Q: What is the starting design, and how does it sit on its target?

The target, an NlpC/P60 domain-containing protein from Alphaproteobacteria: MDRLVGSYLMTPVDQTQFAGEGVGGNCVQASVASILDLPLSAVPHFLEAAPTPSEWELAFWDWCEERGIGLIRRSGEWIFDGYYLASGPSPRGVNHMVVYRDGVLAHDPHPSRAGVLEVRQTWVLAPLDPAAIRLRTAVSA

The starting 84-residue minibinder: KYLLEIKNRDTGESVTILFKTPEALRRILRIQVKRNKDELFNVLVDEDDYSYLEEVELKAEQLGDGDTAPMYLGDIEIKVRKIP

Backbone model:
């Protein structure tokens, strides 16, 4: 697919909800939309449907699996070729998710663009179904 | 569906993968091995030795809902848990 190989540029998608609004910020939704080159509305706001950490992570995994995307969570900071997700504490006092590329912050969907204070988890999306894939995390899937 | 966790008990480092079938797990692991070598993945995806992966797959097929099946190799703990 041309978009996996020839398109190393991610299309940034910003979050539209912030901590203290309803069920909280939608940084996960926006980061996933950015890395998958999808409009925000095509990705669920996982916290809205599943407000606890264990529930929203399972919802995220289920959503990915339904689209032929394997999801790997690794503790700590891991540097991968291409795009991946990183989560950790933010300067605002809440856990936050952002997009990384090759060990460098590529997009923070929050207007502050401040990223995370520490990468506590790294999330890798592994395409299992080429028809569902627009990821830049794997060169030869 | 199943949750696979591979953890180094000495360092606390871990990898977690959710999968529905052994075939899906093998696909995830095959893609990831090509991207980055990792002590935790090497346990399952040695080029010449897939015995631990095969045991994970076998245990997954035998688990009931909520059950966990650990395996150990030194400081490395491999756990598979069935999630409803």

A: All structures and outcomes here are computed, not measured. The binder's second strand pairs with a target strand, S14 and T16 making backbone hydrogen bonds to target S75 and R73. Its first helix lies across target I72, F80 and L128, and salt bridges reach target D62, E65 and R74. Each trial mutates the best design so far, called the parent.

Q: What does K20R do?

A: The modelled interface holds steady, so the parent stays. In the loop after the second strand, either positive side chain forms a salt bridge with target E65.

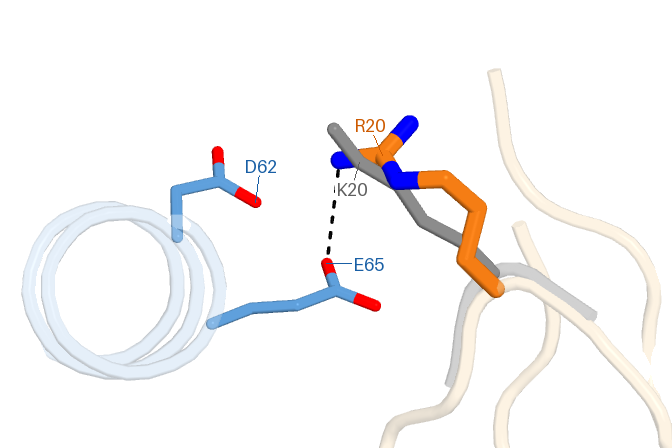
K20R beside target D62 and E65, with the old side chain gray, the new one orange and target residues blue. These views use one predicted model apiece and draw its polar contacts as dashes; only those that persist from model to model count as bonds in the text.

Q: How about D10E with I31E?

A: Again there is little change, and neither is kept. Loop position 10 has no lasting target contact either way. On the first helix, I31 rests against target L128, whereas glutamate only grazes target P130, so that hydrophobic contact seems dispensable.

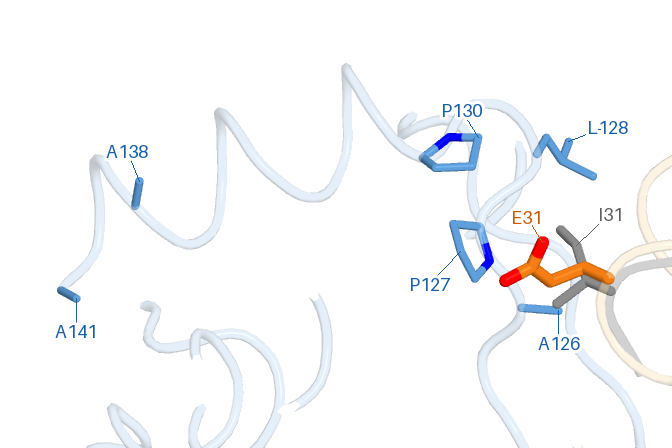
I31E near target L128 and P130.

Q: And D38L?

A: The modelled interface deteriorates. This loop aspartate pairs with target R74 and lies against target W78. Leucine trades both for contact with target I72, which probably cannot repay the lost charge pairing.

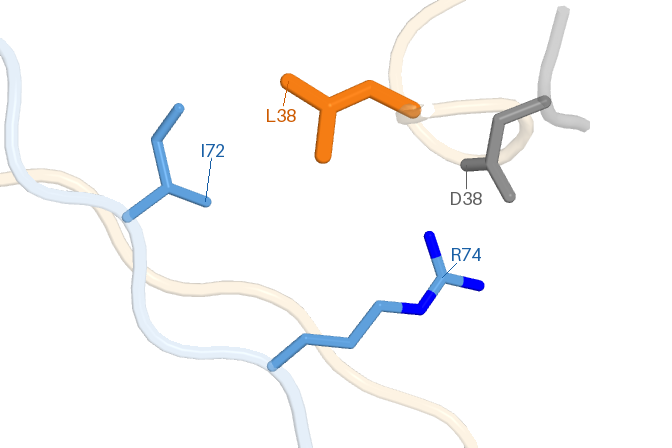
D38L with target I72 and R74, the old binder overlaid on the new pose.

Q: What comes of E13K with F41I?

A: They leave the modelled interface about level and are not retained. On the second strand, position 13 exchanges a salt bridge to target R74 for packing against target W78. On the second helix, the smaller I41 loses target I72 and W78. New hydrogen bonds from binder G12, S14 and R35 may compensate.

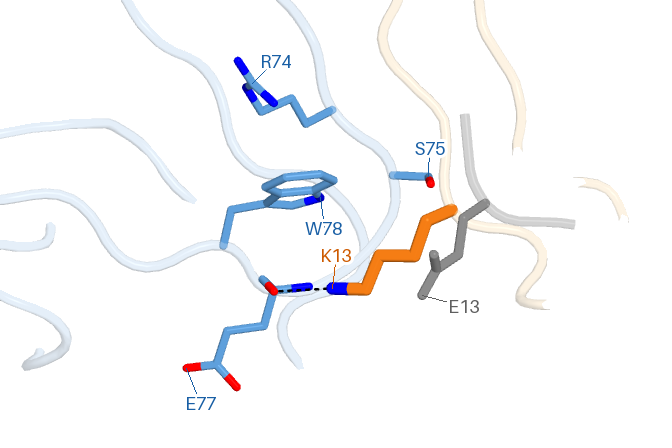
E13K near target R74 and W78.

Q: What about I17S with K34S?

A: With these, the modelled interface deteriorates. Serine at strand position 17 still touches target I72 and adds a hydrogen bond to the backbone of target L71, but offers much less hydrophobic surface. Position 34 has no stable target contact, although serine could weaken its helix. Either mutation may be responsible.

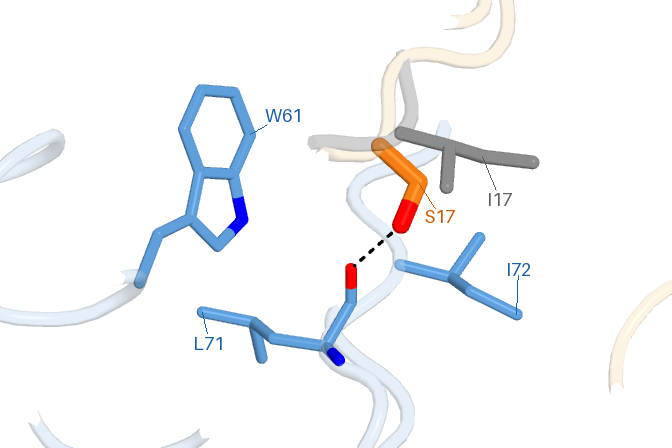
I17S beside target W61, L71 and I72.

Q: How do L18V and N36Q fare?

A: The modelled interface improves, and this becomes the parent. Strand position 18 keeps its contact with target W61. In the loop, N36 leans on target W78, while the longer glutamine lies against target F80 and hydrogen-bonds to the backbone of target I79. That reach plausibly helps, though valine may contribute too.

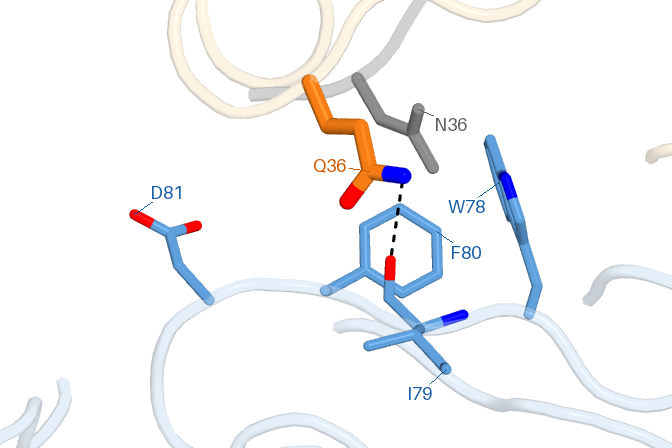
N36Q with target W78, I79, F80 and D81.

Q: What happens with T16E and V18K?

A: The modelled interface deteriorates. Both strand residues gain salt bridges, E16 to target R73 and K18 to target D62, and the backbone pairing survives. However, threonine's packing against target W61 and R73 disappears. Threonine and valine are branched near the backbone, which suits strands, and exposed charge pairs may be poor compensation.

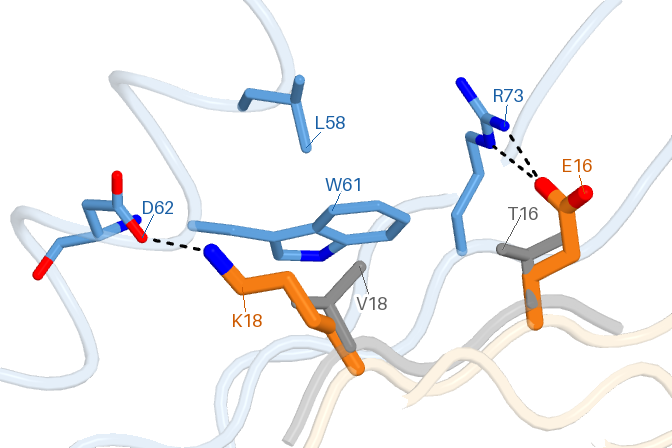
T16E and V18K near target L58, W61, D62 and R73.

Q: And G12T with Q36A?

A: Here too the modelled interface deteriorates. Strand position 12 only brushes target S75 either way. Alanine at 36 keeps contact with target F80 but has no amide to bond with the backbone of target I79. That loss is a likely cause, though replacing glycine could also strain the binder.

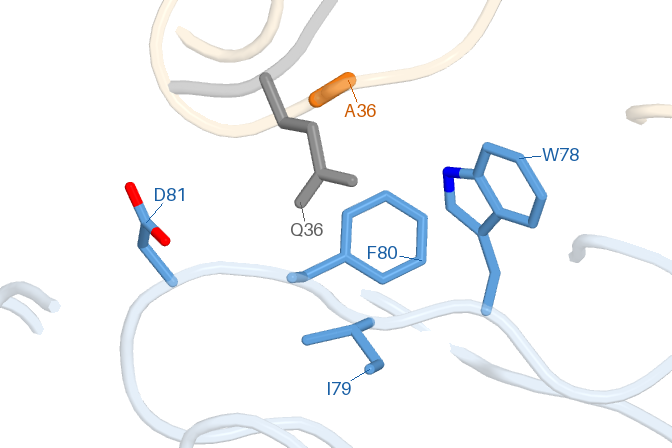
Q36A beside target I79 and F80.

Q: What do S14L and I28Y do?

A: The modelled interface deteriorates sharply. In the parent, S14 pairs with target S75, and I28 on the first helix fits against target G70, I72 and L128. The variant cannot be placed reliably, so there are no new contacts to interpret. Crowding by tyrosine is only a guess.

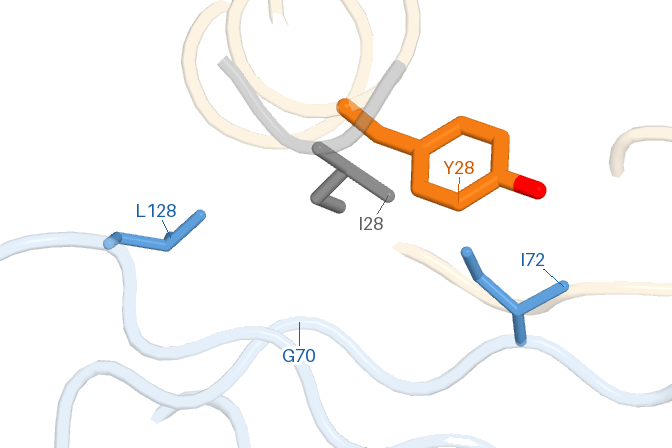
I28Y overlaid on the parent's pose, with target G70, I72 and L128.

Q: How about A24F?

A: The modelled interface improves, and F24 is carried forward. Alanine on the first helix scarcely reaches target L128, whereas the ring spreads over target E65, G68, G70 and L128. Glycines have no side chains, so they probably leave room for a broad, flat group. This apparently outweighs some packing lost by binder I28 and I31.

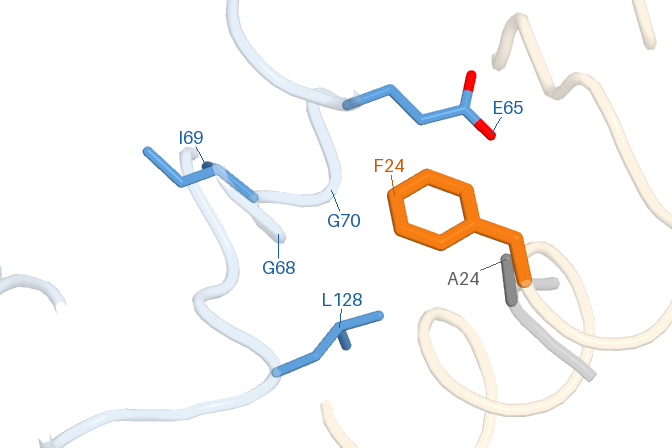
A24F among target E65, G68, G70 and L128.

Q: What happens when K20R and F41I are combined on this parent?

A: Together they improve the modelled interface, and both are kept. R20 preserves lysine's packing and backbone hydrogen bond with target E65 and adds a salt bridge to target D62. I41 holds target I72 but releases target W78. Both mutations appear in earlier neutral trials, so context seems to matter, and neither can take sole credit.

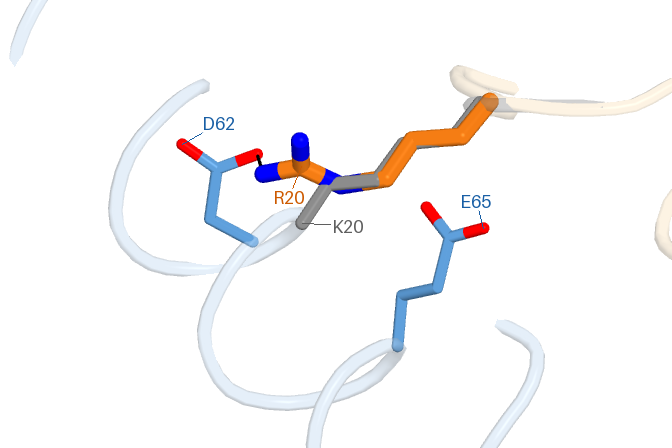
K20R with target D62 and E65.

Q: And F19H with Q36L?

A: The modelled interface deteriorates greatly. At strand position 19, histidine turns a marginal contact with target E65 into packing and a hydrogen bond. L36 touches target I72, F80 and V124, but forfeits glutamine's bonds to the backbone of target I79 and D81. Binder R20 also loses its salt bridge. These polar links may be worth more than the added packing.

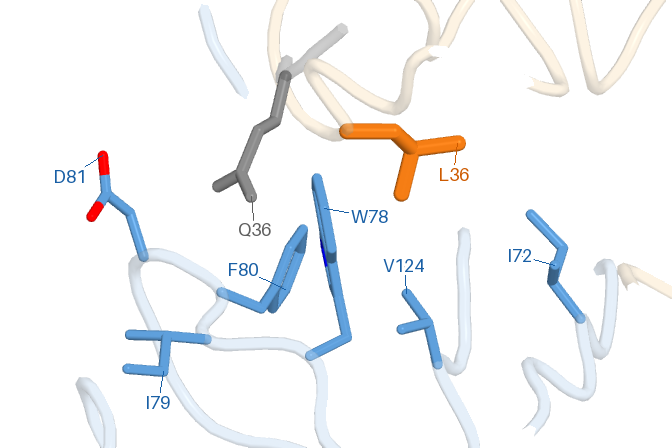
Q36L near target I72, I79, F80, D81 and V124.

Q: What comes of V15G with R20G?

A: A large deterioration of the modelled interface follows. The mutations remove the side chains that meet target R74, from position 15, and target D62 and E65, from position 20. No dependable pose emerges. Two flexible glycines might also loosen the pairing strand.

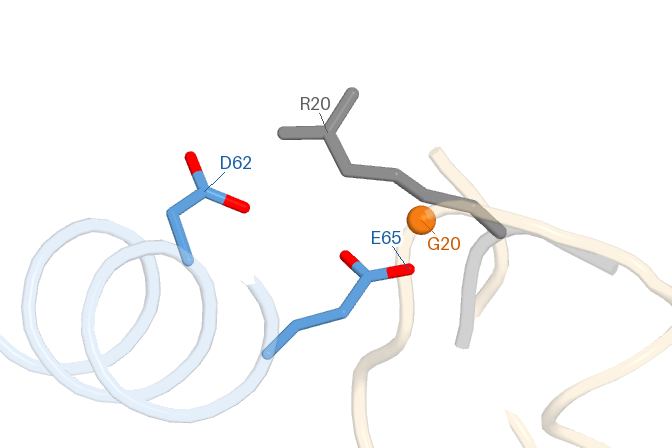
R20G beside target D62 and E65.

Q: What does F19M do alone?

A: The modelled interface deteriorates. Both side chains merely skim target E65, so the contacts do not explain it. The ring may support the binder's own fold.

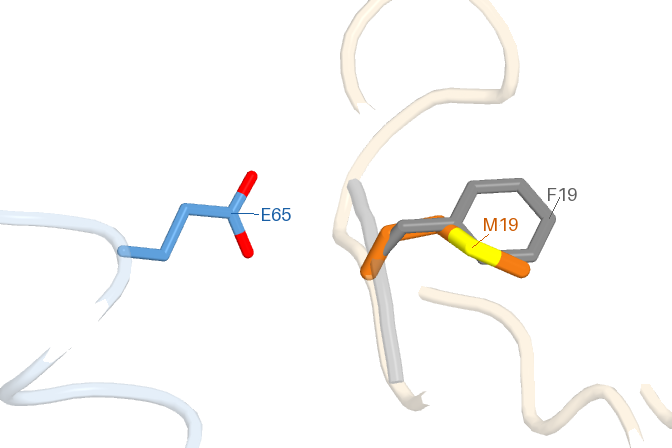
F19M near target E65.

Q: How does I28R fare?

A: The modelled interface is essentially unchanged, and the parent stays. Isoleucine now rests only on target G70. Arginine adds packing with target I72 and L128, and bonds to the backbone of target G70 and V124. The cost of partly burying a charge may cancel those gains, and binder V18 loses target L58.

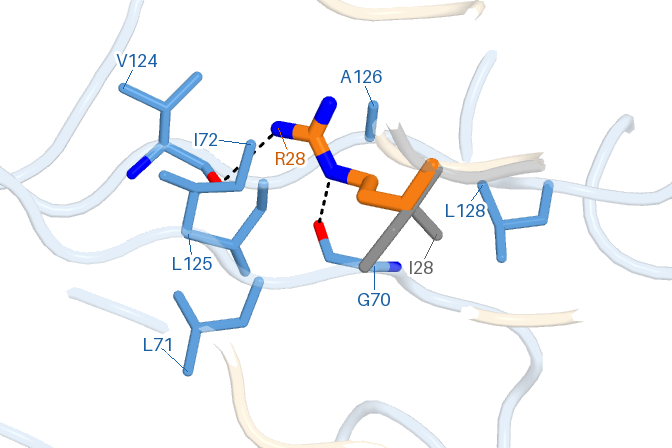
I28R among target G70, I72, V124 and L128.

Q: And L40M?

A: This makes the modelled interface deteriorate. On the second helix, either residue hardly reaches target R74, so the contacts offer no explanation.

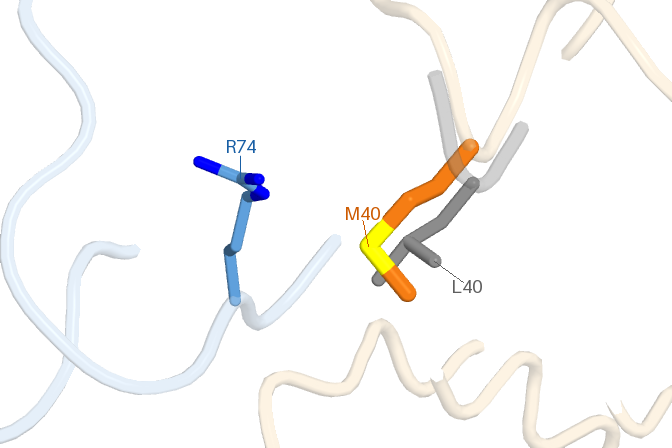
L40M near target R74.

Q: What about F24I with D38N?

A: The modelled interface deteriorates severely. I24 keeps target E65 but loses target G70 and L128. Neutral N38 stays against target W78 but loses the salt bridge to target R74. Both losses fit the earlier single mutations at these positions, though their shares cannot be separated.

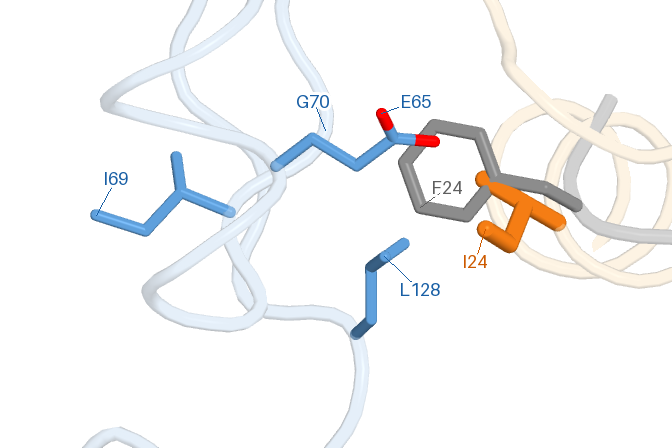
F24I with target E65, G70 and L128.

Q: Which design is best overall?

A: The one carrying L18V, K20R, A24F, N36Q and F41I. Its modelled interface improves greatly on the start and is predicted with confidence.

Its sequence: KYLLEIKNRDTGESVTIVFRTPEFLRRILRIQVKRQKDELINVLVDEDDYSYLEEVELKAEQLGDGDTAPMYLGDIEIKVRKIP

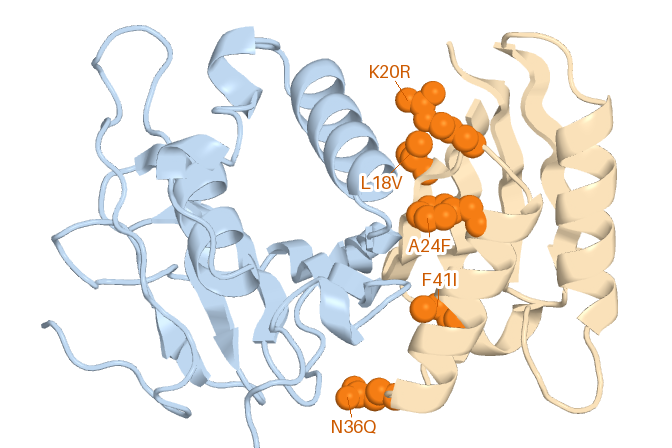
The final complex, with the target pale blue, the binder pale orange and side chains that differ from the start as orange spheres.

Q: What does this target want from a binder?

A: The predictions favor backbone pairing from binder S14 and T16 to target S75 and R73, with branched side chains at 15 to 18 covering target L58, W61, I72 and R74. They favor an aromatic ring at 24 over target G70 and L128, and a glutamine at 36 that reaches the backbone of target I79 and D81. Charges fit in particular places: a positive residue at 20 near target D62 and E65, and an aspartate at 38 facing target R74. Binder positions 31 and 41 appear more tolerant.

They disfavor removing the charge at 38 and placing methionine at 19 or 40, even though those two positions hardly meet the target. From paired mutations, and so less certainly, they also argue against glycine at 15 and 20, charged or small polar replacements at 16 to 18, nonpolar residues at 36, and leucine at 14 with tyrosine at 28. Extra contacts alone do not guarantee better predicted binding.